Interviewer: What chemical problem does this site pose for a binder?

Designer: The target, a DUF4926 domain-containing protein from an unclassified Lysobacter, presents strands and loops where greasy side chains lie among acids and histidines. A binder has to cover the former while accommodating polar groups that are costly to take out of water. Every structure and binding effect discussed here is computed, not measured.

Interviewer: The target sequence is: MRIAEHALVRIVAPIPVERVDGSFGDGRPPAMGDIGVVVHVYPILPAHEPMFIVEGVADGGRARWLADVKASELAPVESTATQRPSA

The starting design, a 63-residue minibinder, is: PLSLREKKEMLNRMSQEMFKEVAEMEAAAAAAGPPPLPAAEEKLEEALRKIRQMYYYLFERNQ

It meets the target with two helices. Round one makes Leu44Glu and Arg49Ser in the second. What happens?

Designer: Predicted binding is sharply reduced. Binder Leu44 rests against the target's Leu45 and His48, which glutamate only grazes, and binder Phe19 loses target Met51. Position 49 has no lasting contact either way, so the likelier cause is a charge replacing leucine beside a greasy patch. The start remains the reference, our best design so far.

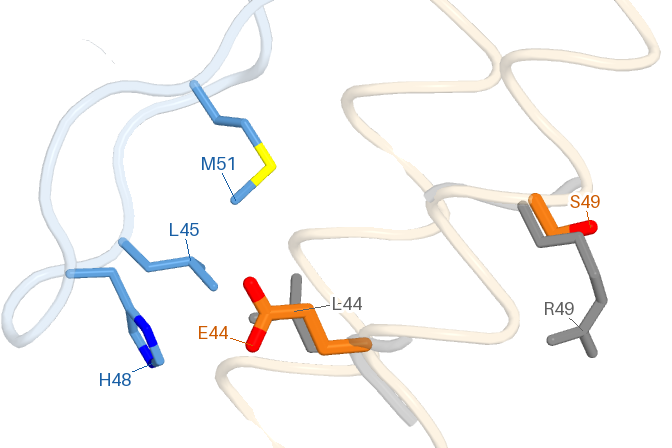
Leu44Glu and Arg49Ser with target Leu45, His48 and Met51; old side chains are gray, new ones orange and target residues blue. Here and below, any dashes link polar atoms that lie close in one sampled model; some don't hold up in repeat predictions, and the text doesn't count them.

Interviewer: What about Leu44Lys, with Ala23Gly in the first helix?

Designer: That pair underperforms in silico. Lysine keeps the contacts with target Leu45 and His48, presumably through its hydrocarbon stem, and hydrogen-bonds to the histidine, but binder Phe19 again loses target Met51. Glycine, like alanine, only brushes target Leu45, and it may loosen the helix. Either mutation could be responsible.

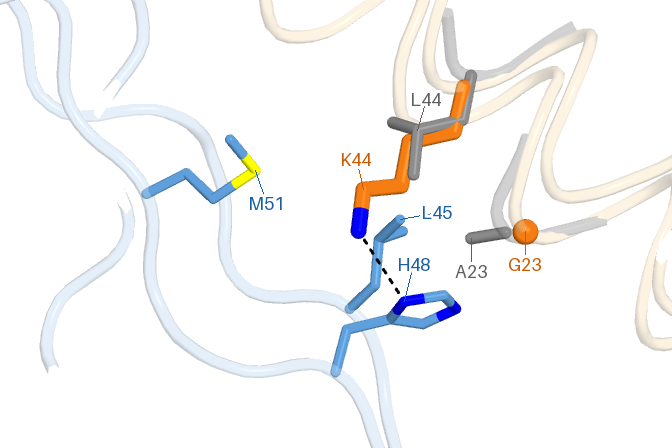
Leu44Lys and Ala23Gly with target Leu45, His48 and Met51.

Interviewer: Round three combines Arg5Thr, Glu26Ile and Tyr56His. How does it fare?

Designer: It is predicted to be very harmful, and no reliable bound arrangement emerges. In the reference, binder Glu26 hydrogen-bonds to target His48, binder Tyr56 lies against target Phe24, and binder Arg5 has no regular partner. Two interface positions change at once, and without a trustworthy structure I cannot divide the blame.

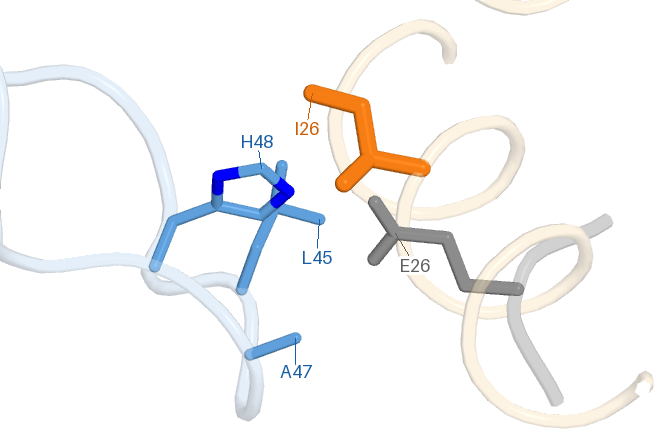
Glu26Ile, overlaid on the reference pose, with target Leu45, Ala47 and His48.

Interviewer: And Lys8Phe, Gln16Met and Ala23Val, all in the first helix?

Designer: They are predicted to weaken binding. Binder Lys8 forms a salt bridge with target Glu5 and a hydrogen bond with target His6; phenylalanine merely leans on that histidine. Position 16 still meets target Pro43, and position 23 still skims target Leu45. The lost polar pairing is a plausible cause, though binder Glu60 also moves off target Phe24.

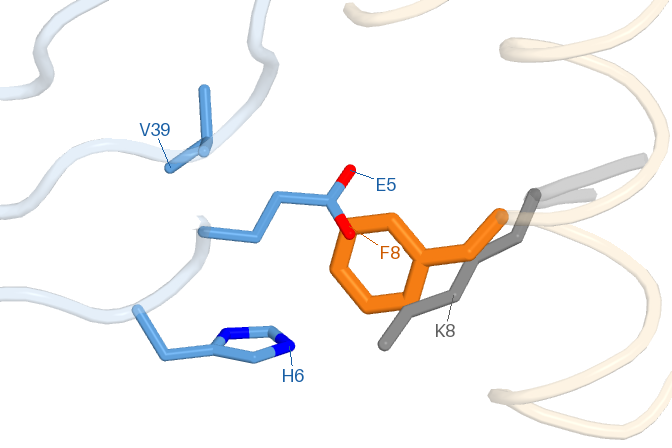
Lys8Phe with target Glu5, His6 and Val39.

Interviewer: Round five brings Leu4Tyr, Glu26Ile and Glu60Ile. What is the result?

Designer: This variant outperforms the start in silico and becomes the reference. In the second helix, binder Glu60 touches target Phe24 but sits near another acid, target Glu55. Isoleucine removes that likely repulsion and covers the target's Phe24 and Leu66. In the first helix, position 26 trades its hydrogen bond to target His48 for nonpolar contact with target Leu45, while the new tyrosine lightly touches target Glu5 and His6. Binder Lys8 also gains a hydrogen bond to the backbone of target Val39. Better coverage of greasy surface is a reasonable reading, but the three mutations share the credit.

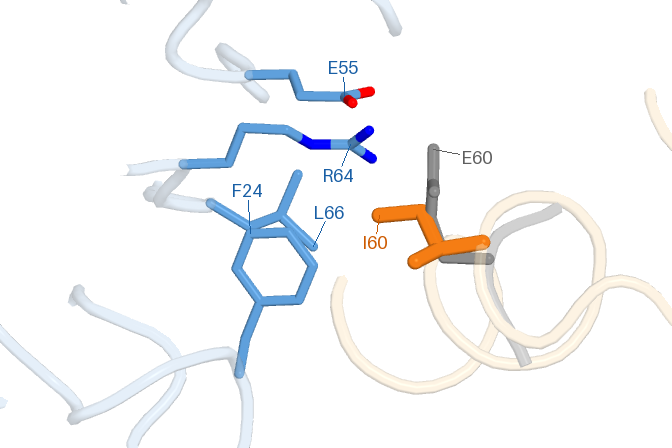
Glu60Ile with target Phe24, Glu55, Arg64 and Leu66.

Interviewer: On that background, what do Ala31Thr and Pro38Arg do?

Designer: Predicted binding is improved, and both are carried into the new reference. Neither position holds a contact with the target before or after, so the contacts do not explain the gain. Replacing proline might alter the start of the second helix, and arginine might suit an acidic target, but both ideas are conjecture.

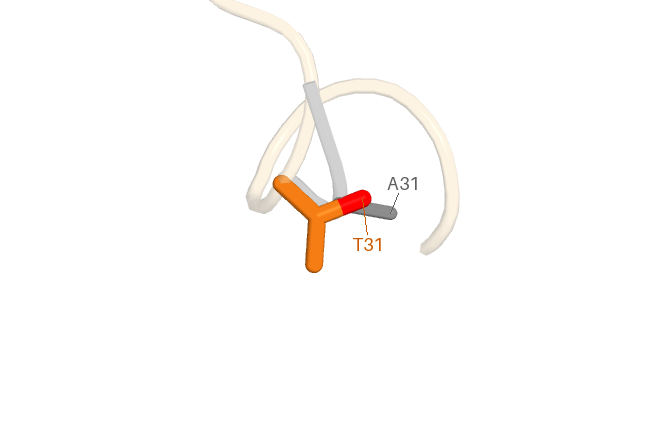
Ala31Thr, with no target residue near enough to be drawn.

Interviewer: Next come Ala27Glu, Ala30Glu and Gln63Pro. How do they compare?

Designer: Predicted binding is essentially unchanged, and the reference stays. On the binder's first helix, Glu27 now reaches target Pro46, and Glu30 grazes target Pro46 and Ala47, where the alanines have no stable contact. The terminal proline finds no partner. Touching more of this loop apparently need not add anything.

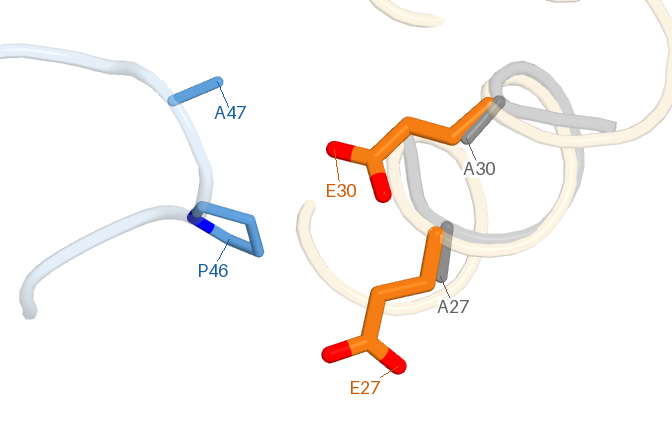
Ala27Glu and Ala30Glu with target Pro46 and Ala47.

Interviewer: Round eight pairs Phe19Ile with Arg52Glu. What follows?

Designer: The pair is predicted to diminish binding greatly, leaving no credible complex. In the reference, binder Phe19 nestles among the target's Tyr42, Pro43, Leu45 and Met51. Binder Arg52 lies along the target's Arg19, Asp21, Ile53, Leu66 and Ala67 and forms a salt bridge with its Asp68. Glutamate would put negative charge among acids, and isoleucine may fill the ring's space poorly. Either might suffice.

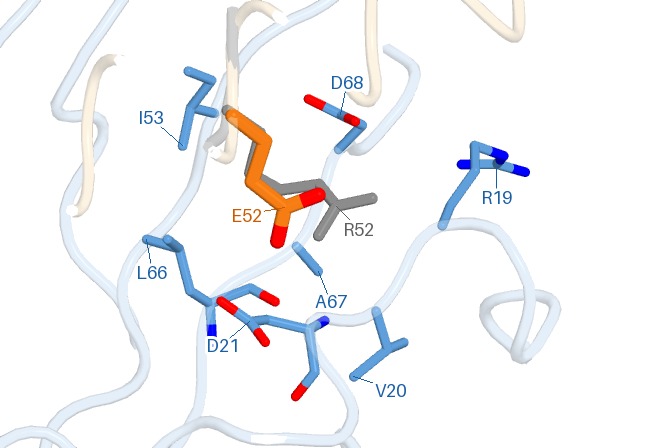
Arg52Glu, overlaid on the reference pose, with target residues including Arg19, Asp21, Leu66 and Asp68.

Interviewer: How about Arg5Thr, Ile51Thr and Tyr56His?

Designer: Together they are predicted to be harmful. The new histidine keeps target Phe24 and hydrogen-bonds to target Asp21 and Ser23, yet binder Ile60 loses target Leu66. Binder Thr51 still meets target Tyr42, with less hydrocarbon than isoleucine offers, and position 5 remains unengaged. Exposed hydrogen bonds compete with water, so they may not repay the lost nonpolar contact.

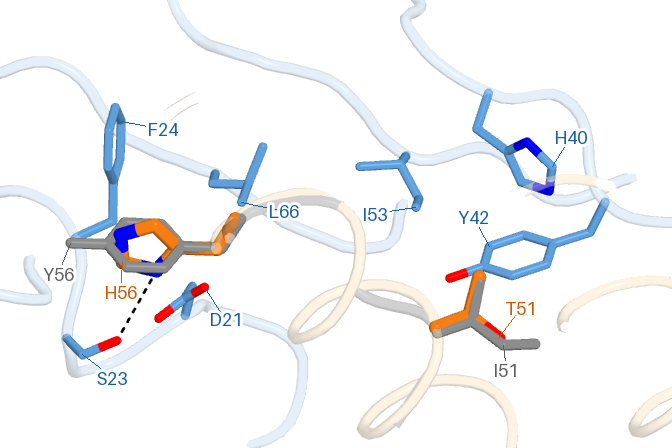
Tyr56His and Ile51Thr with target residues including Asp21, Ser23, Phe24 and Tyr42.

Interviewer: Round ten has Ile51Thr with Arg13Glu and Lys43Met. Where does that land?

Designer: It underperforms the reference in silico. Binder positions 13 and 43 make no persistent contact in either form, while position 51 stays against target Tyr42. Two setbacks sharing Ile51Thr suggest that this aromatic ring prefers a fully nonpolar neighbor, although the mutation never appears alone.

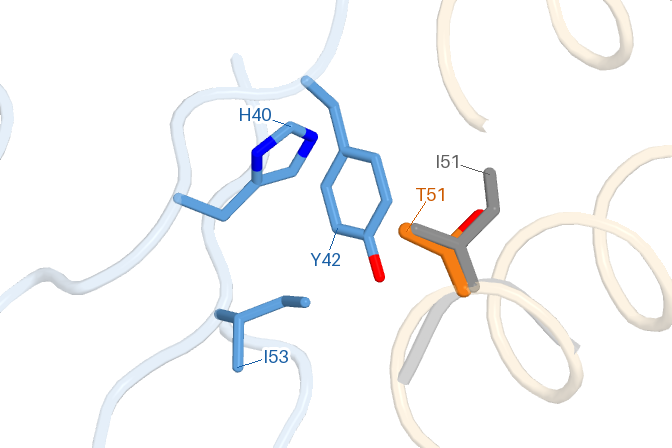
Ile51Thr with target His40, Tyr42 and Ile53.

Interviewer: What happens with Leu48Met and Arg52Glu?

Designer: Predicted binding is greatly reduced, and the binder cannot be placed with confidence. Its Leu48 normally fits against the target's Tyr42, Met51 and Asp68, and a more flexible methionine might fit less well. Still, Arg52Glu is common to this round and round eight, which points toward the charge reversal beside target Asp68.

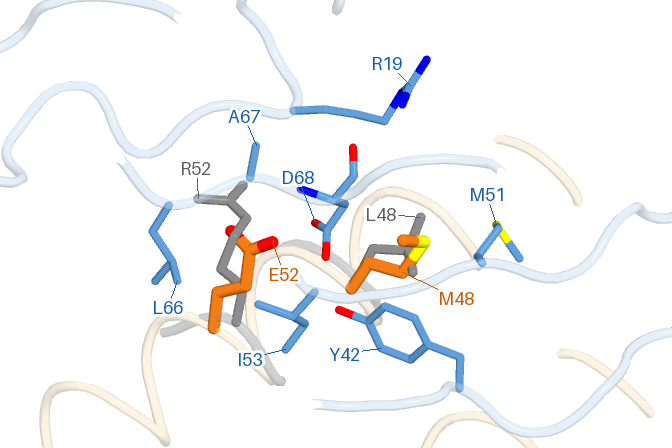
Arg52Glu and Leu48Met, overlaid on the reference pose, with target residues including Tyr42, Met51 and Asp68.

Interviewer: And Leu11Ser, Ser15Arg and Arg52Met?

Designer: These are predicted to weaken binding severely, again with no dependable complex. Binder Leu11 and Ser15 both sit against target His40, the serine forming a hydrogen bond. Shrinking one and enlarging the other could spoil that fit. Methionine preserves some of arginine's reach but cannot form the salt bridge to target Asp68. The effects cannot be separated.

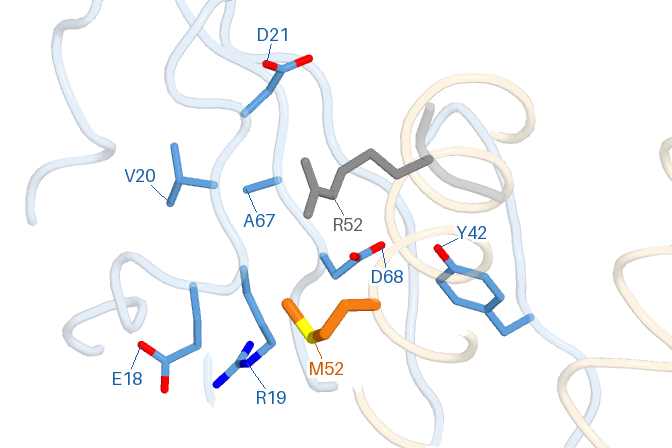
Arg52Met, overlaid on the reference pose, with target residues including Arg19, Asp21 and Asp68.

Interviewer: Round thirteen makes Gln16Leu and Leu44Ala. What is the prediction?

Designer: The variant underperforms badly in silico. Position 16 hardly reaches target Pro43 with either side chain. Alanine at 44, however, gives up leucine's contacts with target Leu45 and Met51, and binder Ile26 loses target Pro46. No charge is introduced, so I infer that position 44 needs enough bulk to reach this patch.

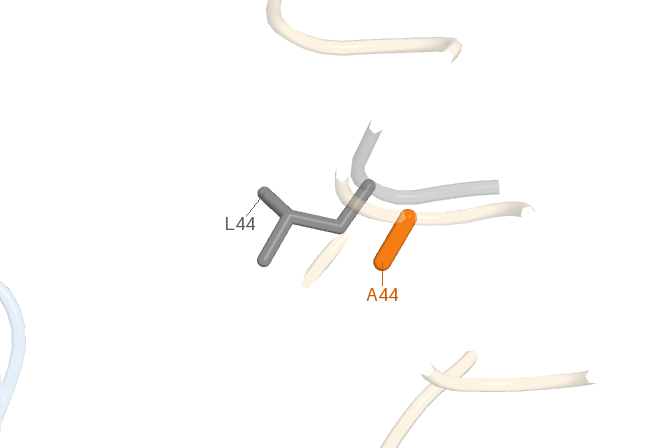
Leu44Ala, with the old binder overlaid on the new pose and no target residue near enough to be drawn.

Interviewer: What of Leu11Gln with Leu48Phe?

Designer: That combination is predicted to be very harmful. Glutamine still touches target His40. Phenylalanine keeps the target's Tyr42, Met51 and Asp68, even adding a backbone hydrogen bond with that tyrosine. But binder Leu44 loses target Met51, and binder Ile26 loses target Pro46. The larger ring may push its neighbors off the target, or the polar glutamine may be a poor substitute for leucine.

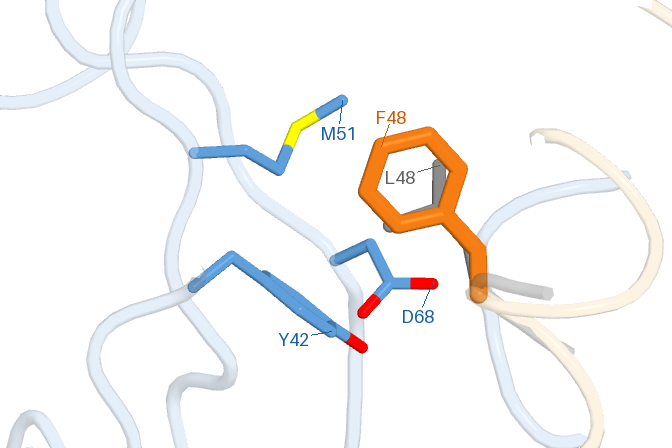
Leu48Phe with target Tyr42, Met51 and Asp68.

Interviewer: Round fifteen introduces two tyrosines, Lys8Tyr and Phe19Tyr. How do they do?

Designer: They are predicted to diminish binding drastically, and the binder's placement becomes uncertain. Tyrosine at 8 cannot reproduce lysine's salt bridge with target Glu5, echoing round four. At 19 it brings a hydroxyl into largely nonpolar surroundings near target Leu45 and Met51. Both are plausible costs.

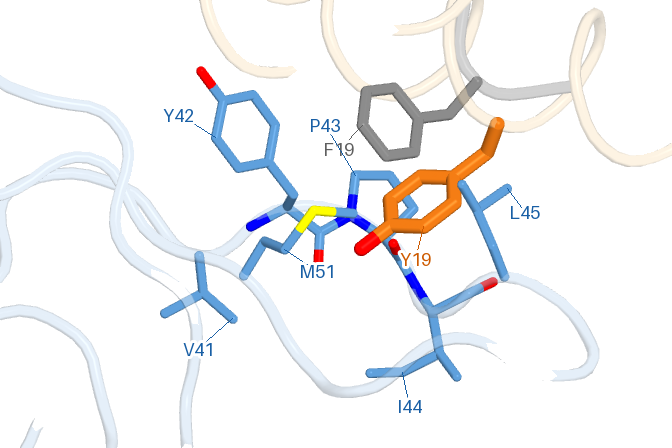
Phe19Tyr, overlaid on the reference pose, with target residues including Tyr42, Pro43, Leu45 and Met51.

Interviewer: And Phe19Met with Leu44Tyr?

Designer: The pair is predicted to be harmless, though no better, so the reference is kept. Methionine holds the target's Tyr42, Pro43 and Leu45 but loses its Met51. Tyrosine retains target Leu45 and Met51 and adds target His48. These positions seem to accept other large side chains with ample nonpolar surface, although one mutation might be compensating for the other.

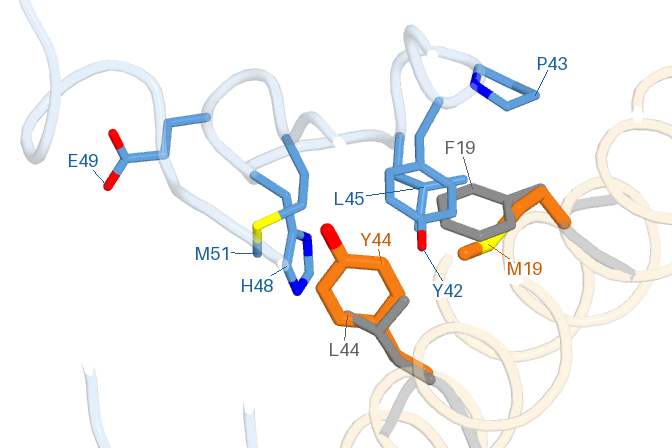
Phe19Met and Leu44Tyr with target residues including Tyr42, Leu45, His48 and Met51.

Interviewer: Round seventeen makes Leu11Asn and Glu41Gly. What comes of it?

Designer: Predicted binding is steeply reduced, with no convincing bound structure. Asparagine offers target His40 a polar group in place of leucine's hydrocarbon. Glycine removes the side chain with which binder Glu41 hydrogen-bonds to target His48, and may destabilize the second helix. Every polar replacement of binder Leu11 accompanies a large loss, though always alongside other mutations.

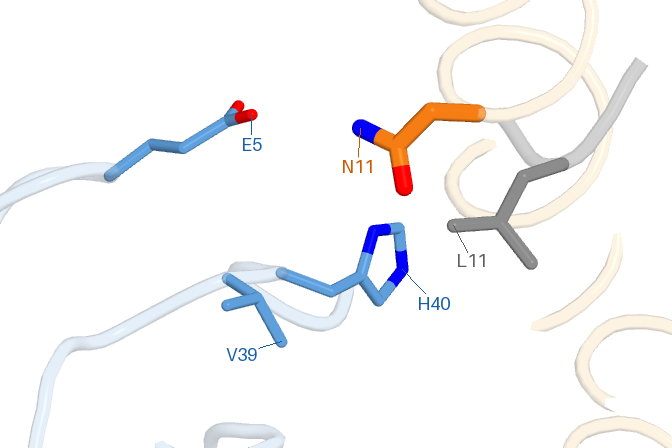
Leu11Asn, overlaid on the reference pose, with target Glu5, Val39 and His40.

Interviewer: Which design comes out best overall?

Designer: The one from round six, which far outperforms the start in silico and has a confidently modelled interface. It carries Leu4Tyr, Glu26Ile, Ala31Thr, Pro38Arg and Glu60Ile.

Its sequence is: PLSYREKKEMLNRMSQEMFKEVAEMIAAAATAGPPPLRAAEEKLEEALRKIRQMYYYLFIRNQ

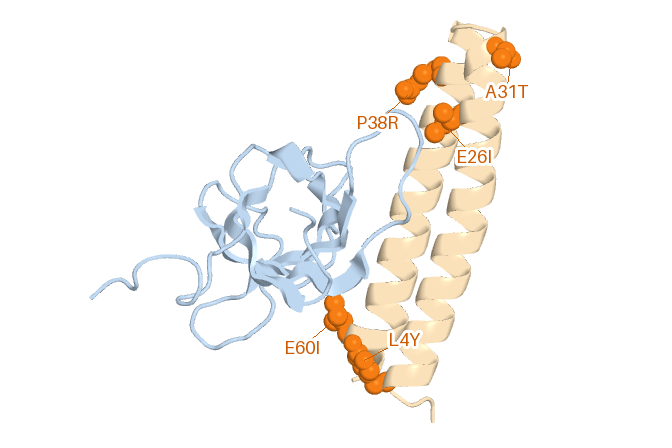
The whole final complex, with the target pale blue, the binder pale orange and side chains that differ from the start as orange spheres.

Interviewer: So what does this target want from a binder?

Designer: The predictions favor a broad nonpolar face. Binder Phe19, Val22, Ile26, Leu44, Leu48 and Ile51 cover the patch around the target's Tyr42, Leu45 and Met51, with methionine at 19 and tyrosine at 44 tolerated together. Binder Tyr56 and Ile60 cover target Phe24, the isoleucine also reaching target Leu66, and binder Leu11 rests on target His40.

Around that face they favor matched polar partners: binder Arg52 with target Asp68, and binder Lys8 with target Glu5. The best design also has hydrogen bonds from its Ser15, Glu41 and Tyr55 to the target's His40, His48 and Glu55, respectively.

Because the mutations come in groups, rules for single positions remain inferences. On the binder, the predictions argue against losing the positive charge at 8 or 52, polar residues at 11 or 51, a small or charged residue at 44, and probably a bulky ring at 48 or an acid at 60.